# Side-chain recognition in a minibinder against a DUF2268 protein

The surface covered by the binder consisted of an exposed β-sheet edge, the helix beside it, and the neighbouring sheet face with its loops. It belonged to a DUF2268 domain-containing putative Zn-dependent protease from Bacillota, of which the sequence may represent one domain.

Target: NQITNEITPELELISSDSFWSECTETVRKSLHLFREHDVNLNVSDYLFTILLGNPNSPSLMLNEGYSGDGGIPGYILCTFVPNEYTIPRMKAALAHECNHNVRYQFIQWDHTVTLGELIVSEGLAENFATSIFGENLLGPWVSKTTMEMLNRRIKPVLKEQ

Starting 83-residue binder: MRFRPVRSDRDLDRFLERFVEAAALIEDDGRDDLVKERLRRILDMAGVNVVHLEDGPRRYVVEFLLMDGSRAVLEVDKPRRRR

A model of the two together, with the target as the first chain:
Amino acid sequence: NQITNEITPELELISSDSFWSECTETVRKSLHLFREHDVNLNVSDYLFTILLGNPNSPSLMLNEGYSGDGGIPGYILCTFVPNEYTIPRMKAALAHECNHNVRYQFIQWDHTVTLGELIVSEGLAENFATSIFGENLLGPWVSKTTMEMLNRRIKPVLKEQ
Amino acid sequence: MRFRPVRSDRDLDRFLERFVEAAALIEDDGRDDLVKERLRRILDMAGVNVVHLEDGPRRYVVEFLLMDGSRAVLEVDKPRRRR
């Protein structure tokens, strides 16, 4: 079990007040966009955190080093291994999970979830993040091919909302 | 609305406990596979490796290493759903 005492630029960044202020502003902006579109949120107090991920985790590294869970209303979690790829994408990841966080205030997410519902849910969250940050920061949860498929099937439904 | 980051180790432990408790309560029919999946994702992505995960009759018990090498134990009561 090796523990290094070196502080990398990445660790210094994620410890900074500036980084956490930017993340807090991202969460605020993401949730306020729902209010701007007349979504009455049931939760008024949102806690979020960002954890350093285990670089030896196979599942995390298959997601290119970062992941999140916004499925519990009022609680937003993102995890990442800090590097040149993940750091710029963390704000988009937070926005992605904020979309889940809002949606699950109004729909039940439990054992009855179908694969189709899961695909739609991830596509909606990623499309929301894209509307804020652009496609250049899309995460690994939906491959480019999967996103093209979802855009053809899901964007018309989103516009009908 | 309030938007608060959780940054300290003590507040993080409390956040994770509440997050996992809330996830456990979402399961509608007493099935815990979605809760276990969320637990597994959180633990897999925490700063160091999961040392122990117990799926007991009344609770989940998880032990994992934090980034500073210390151990954390998280215990979550399973939901008791009868409707």

The binder's first strand paired with the target's backbone at S44, Y46 and F48. Its first helix lay across target L47, T49, I72 and Y75, and its second approached S57 and D69. All structures and outcomes here are computed predictions, unverified by experiment. Each candidate was compared with the parent sequence, meaning the best design up to that point.

1. F3I/L12Q/R18Q made the modelled interaction much stronger and became the parent sequence. On the binder's first strand, I3 kept phenylalanine's contacts with target V27, R28 and L31, exchanging H32 and Y46 for F48. In the first helix, Q12 still touched target L51 and added hydrogen bonds to T49 and the I50 backbone, which a leucine side chain cannot make. Q18 remained against target Y75. The swaps shared the credit.

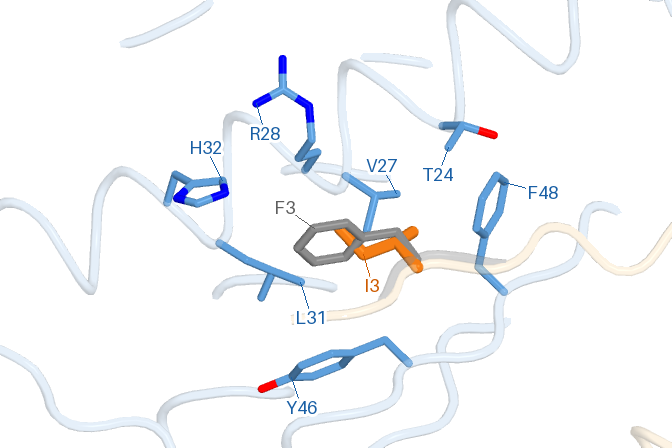
F3I among target V27, R28, L31 and F48, with the old side chain gray, the new one orange and target residues blue. In every panel, a dashed line is a polar contact in that particular model; the text goes by what most predictions agree on, which may be fewer bonds.

2. With P5A/E27M the modelled interaction grew stronger, and both swaps were carried forward. A5 lay against target W20 and F48, as proline had, while position 27 had no lasting contact before or after. Binder I26 gained target W109. Alanine may have suited the strand better than proline's constrained ring, but neither swap was tested alone.

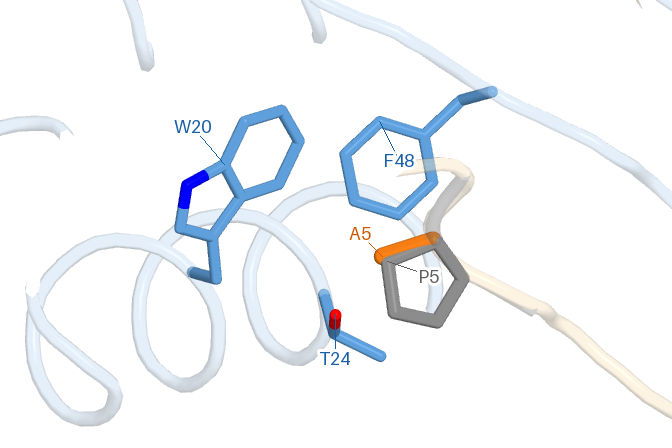
P5A beside target W20, T24 and F48.

3. I3K left the modelled interaction much weaker. Isoleucine had nestled among target V27, R28, L31 and F48, whereas lysine touched only R28, and the binder shifted. A positive charge was probably ill suited to a largely nonpolar pocket bordered by arginine.

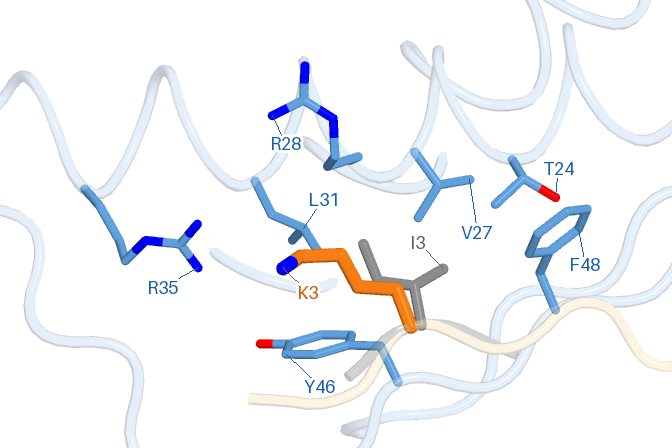
I3K with target V27, R28, L31 and F48.

4. Q12K/A46G/V48A weakened the modelled interaction. K12 retained the hydrogen bond to the target's I50 backbone but lost that to T49. In the binder's second helix, glycine gave up A46's contacts with target G68 and L77 and its backbone hydrogen bond to T79. Position 48 was peripheral in either form. Either loss could have contributed.

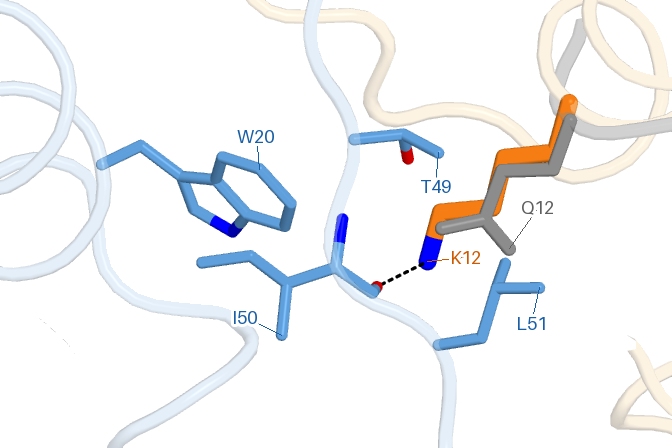
Q12K near target T49, I50 and L51.

5. F15Y/A23G/A46D gave a much weaker modelled interaction, with no reliable placement of the binder. In the parent sequence, F15 had rested on the target's sheet, A23 on I72, and A46 on G68 and L77. Aspartate may have put a charge on a nonpolar patch, and glycine may have loosened the first helix, but no new contacts could be examined.

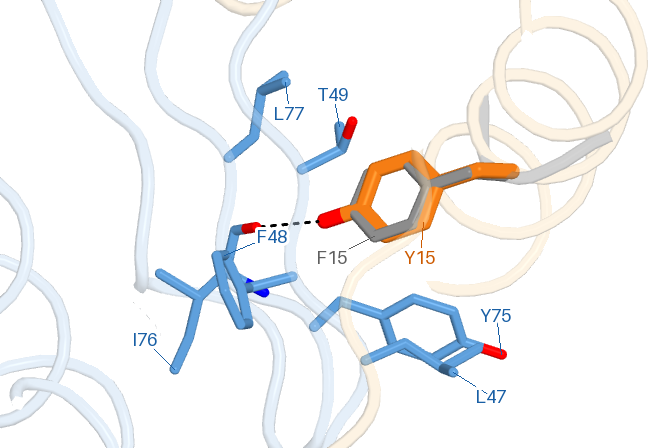
F15Y with target L47, T49, Y75 and L77.

6. The R7Q/F15Y candidate had a weaker modelled interaction. In the loop after the binder's first strand, Q7 stayed against target W20 but lost arginine's salt bridge to D17 and hydrogen bond to the S15 backbone. Y15 preserved the ring's contacts and added a hydrogen bond to the target's I76 backbone. That extra bond did not make the pair favorable.

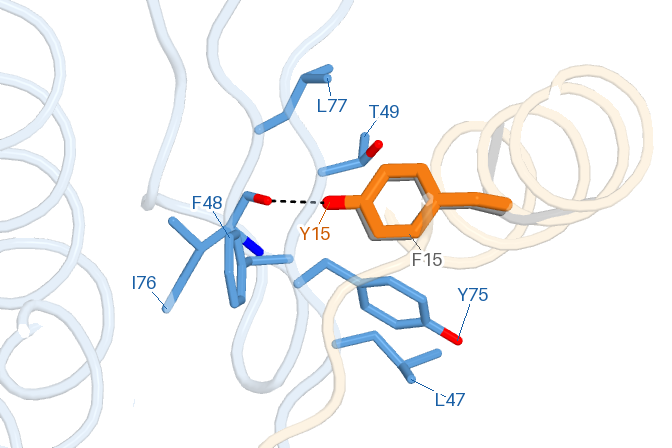
F15Y with target L47, Y75, I76 and L77.

7. R7G/D44E left the modelled interaction about the same, and the parent sequence was retained. G7 lost the bonds to target S15 and D17 and only grazed W20, while E44 kept aspartate's backbone hydrogen bond to target S59. Unless E44 compensated in some unseen way, the salt bridge at position 7 was dispensable.

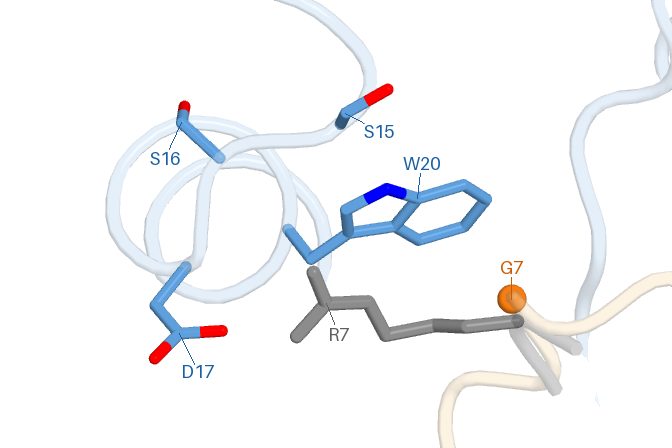
R7G beside target S15, D17 and W20.

8. After M45Y/A46L the modelled interaction was weaker. These second-helix positions kept their backbone hydrogen bonds to target S67 and T79. Y45 added a hydrogen bond to target W141, and L46 reached D69 as well as G68 and L77. The contacts did not explain the decline, although the larger side chains may have been awkward to accommodate.

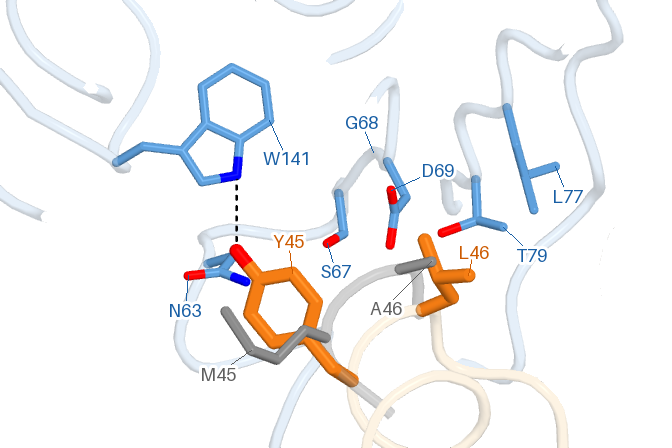
M45Y/A46L among target S67, D69, L77, T79 and W141.

9. R2E/A5I/A23L weakened the modelled interaction greatly, and no dependable pose emerged. Binder R2 had formed a salt bridge with target D45, which glutamate would be expected to repel. The other swaps added bulk where alanines had met target W20, F48 and I72. Repulsion and crowding were both plausible causes.

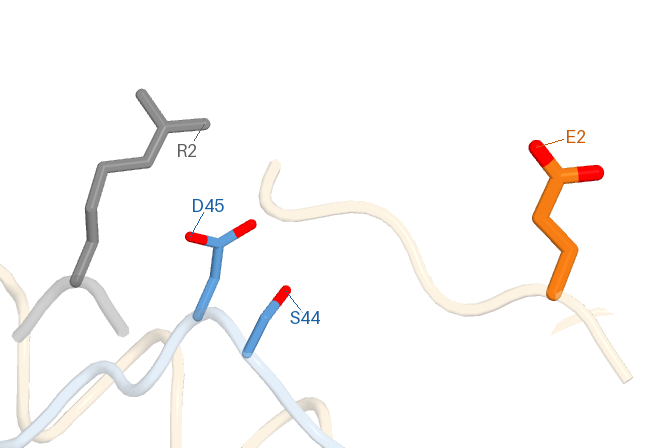
R2E, laid onto the earlier design's pose, beside target S44 and D45.

10. V6M/M67A strengthened the modelled interaction and became the parent sequence. Just past the first strand, M6 kept valine's contact with target L47 and its backbone hydrogen bonds to F48 and T49. A67, in a loop, still touched target L52. The gains appeared in the binder's first helix, where F15 reached target I76, Q18 hydrogen-bonded to Y75, and A22 touched Y75. Any benefit was therefore probably indirect.

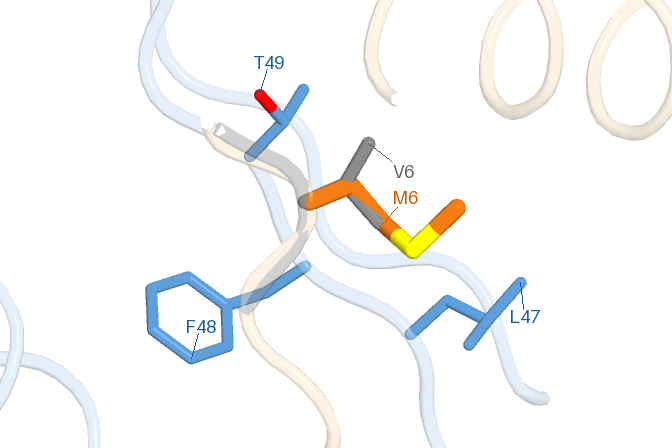
V6M alongside target L47, F48 and T49.

11. G47D alone made the modelled interaction much weaker. This glycine, just after the binder's second helix, had lightly brushed target S57, S59, L60, S67 and T79. Aspartate instead touched G53 and formed a backbone hydrogen bond with L52, and the binder moved. The I26, M45 and A46 contacts with target W109, S67 and L77, respectively, disappeared. The turn probably needed glycine's small size or backbone freedom.

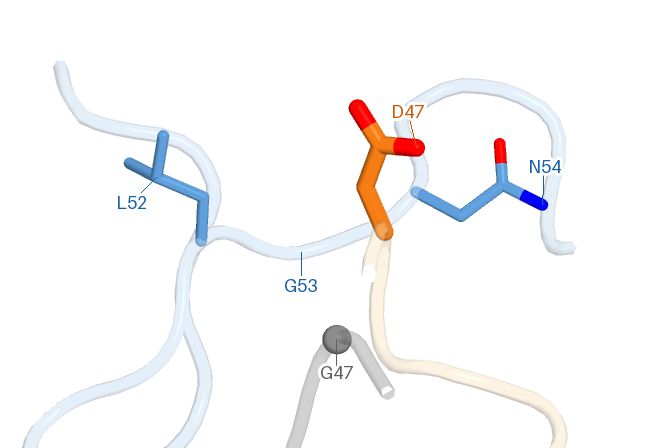
G47D near target L52, G53 and N54, with the old binder laid onto the new pose.

12. For R7K/N49S the modelled interaction was far weaker. K7 kept target D17 and W20 but lost the S15 hydrogen bond, while S49 lost asparagine's contact with target S57. The same W109, S67 and L77 contacts vanished as with G47D. Since glycine had been tolerated at position 7, the loop swap at 49 was the likelier cause, though it was not isolated.

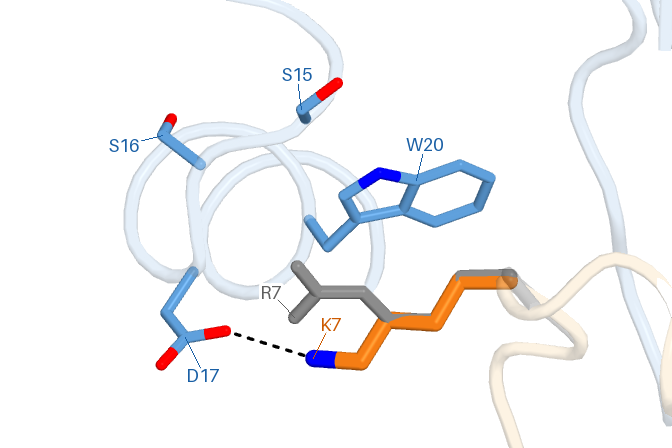
R7K beside target S15, D17 and W20.

13. R7Q/G47E produced a much weaker modelled interaction. Q7 held target S15 and W20 without the D17 salt bridge, and E47 lay against target N54. Once more, the contacts with W109, S67 and L77 were lost. The resemblance to G47D suggested that an acidic side chain at 47 had again disturbed the second helix's seating.

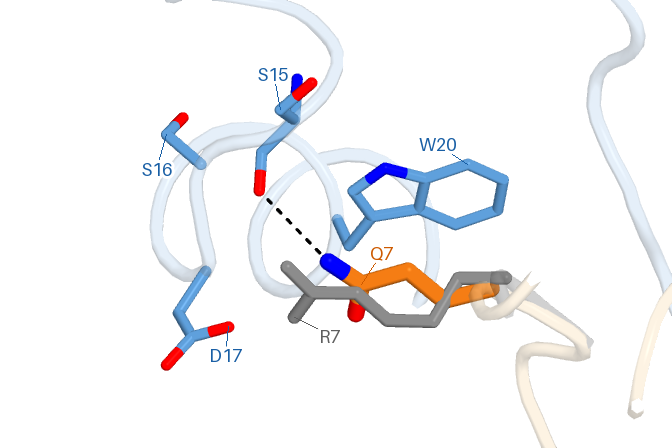
R7Q beside target S15, D17 and W20.

14. With A23S/L65V/A67Y the modelled interaction became much weaker. S23 only skimmed target I72, where alanine had rested. V65, on the binder's third strand, lost leucine's marginal contact with target N54, and Y67 lost alanine's contact with L52. The W109, S67 and L77 contacts also went. A polar group beside I72 or a bulky ring at 67 could have been responsible.

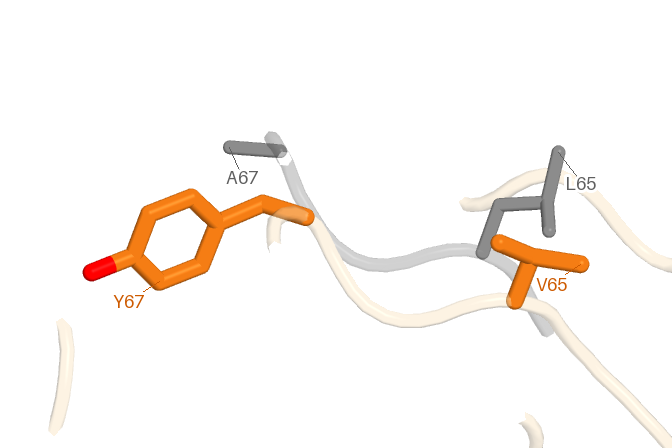
L65V/A67Y, with the old binder laid onto the new pose and no target residue close enough to be drawn.

15. R4K/F19V sharply weakened the modelled interaction. K4 preserved the strand pairing with target Y46 and F48 and the contact with L47. In the first helix, V19 kept target I72 and Y75 but no longer reached D69 or L77. The binder shifted, and its A46 lost target L77 and T79. Removal of the broad aromatic ring seemed the more likely explanation.

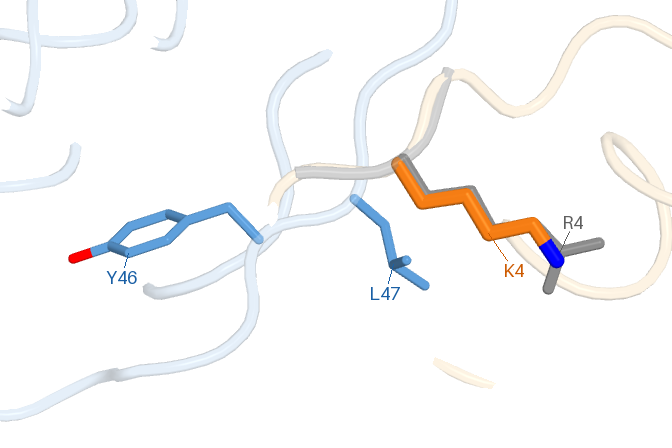
R4K beside target Y46 and L47.

16. M6R made the modelled interaction stronger and was carried forward. Arginine kept methionine's contact with target L47 and the backbone hydrogen bonds to F48 and T49. Elsewhere, binder R4 gained a salt bridge to target D45 and I3 reached T24, although Q18 lost its hydrogen bond to Y75. R6 formed no salt bridge itself, so it may have helped by adjusting the strand's seating.

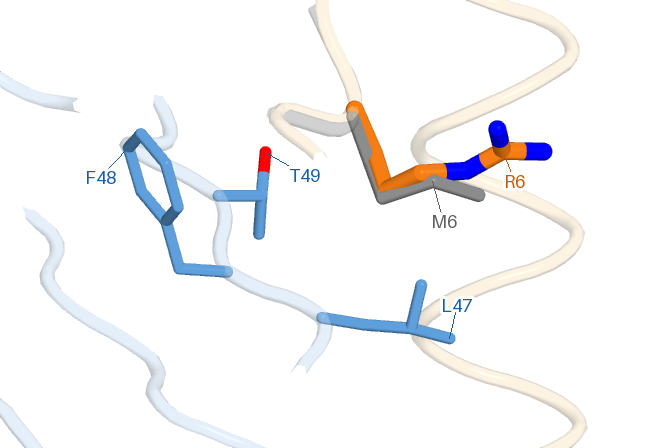
M6R alongside target L47, F48 and T49.

17. M1Q/A67Q yielded a weaker modelled interaction. At the binder's N-terminus, glutamine hydrogen-bonded to target R35 and touched L41, S44 and Y46, but abandoned methionine's contacts with L31 and H32. Q67 still met target L52. Binder S8 gained contacts around target I50, while Q12 lost both hydrogen bonds. The new polar contacts apparently failed to repay these losses.

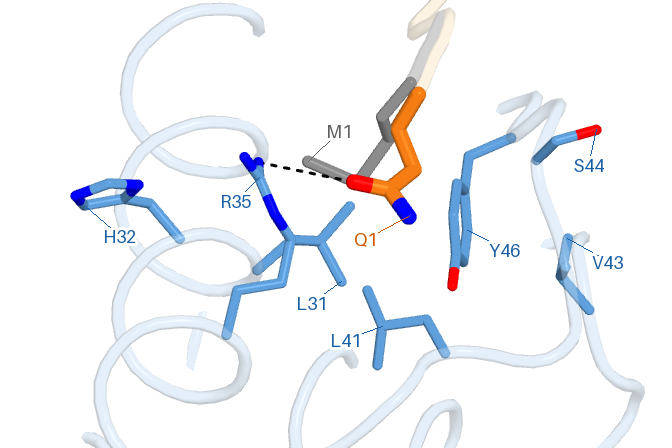
M1Q among target L31, H32, R35 and Y46.

18. R6M/N49E weakened the modelled interaction. M6 kept the backbone bonds and touched target F48 as well as L47, but the gains at T24 and D45 seen with M6R were reversed. E49 exchanged contact with target S57 for a hydrogen bond to N54. The reversion alone could have explained the decline, leaving the effect of E49 uncertain.

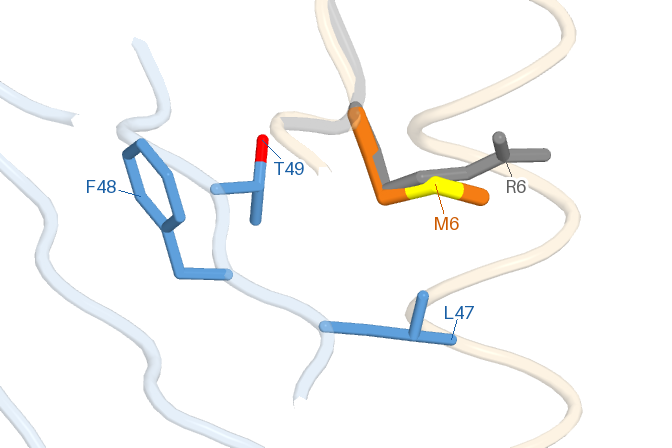
R6M alongside target L47, F48 and T49.

The best design was candidate 16, whose modelled interaction was much stronger than that of the starting binder. It carried F3I/P5A/V6R/L12Q/R18Q/E27M/M67A.

Final binder: MRIRARRSDRDQDRFLEQFVEAAALIMDDGRDDLVKERLRRILDMAGVNVVHLEDGPRRYVVEFLLADGSRAVLEVDKPRRRR

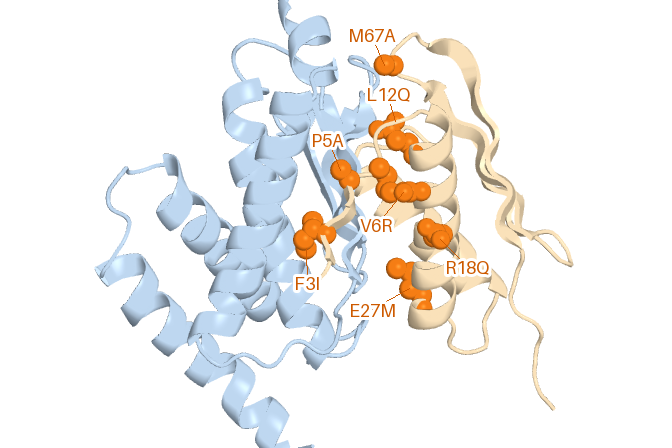
The final complex, with the target pale blue, the binder pale orange and side chains that differ from the start as orange spheres.

The predictions favored a binder strand paired with the target's sheet edge through positions 2, 4 and 6. Along it, they favored a nonpolar side chain at 3 for the V27/F48 pocket, alanine at 5 against W20, arginine at 4 near D45, and arginine over methionine at 6. In the first helix, the preferred design placed a hydrogen-bonding glutamine at 12 beside target T49 and I50, phenylalanines at 15 and 19 over Y75 and L77, and alanine at 23 against I72. Around the end of the second helix, it kept A46, G47 and N49 close to the target. Many of these preferences rested on combined swaps.

The clearest changes to avoid were lysine at 3 and aspartate at 47, each of which greatly weakened the modelled interaction alone. Combinations that shrank F19, replaced A23 or A46, or reversed the charge at 2 also fared poorly. Added hydrogen bonds did not guarantee a predicted gain, and keeping the strand and both helices seated appeared to matter more.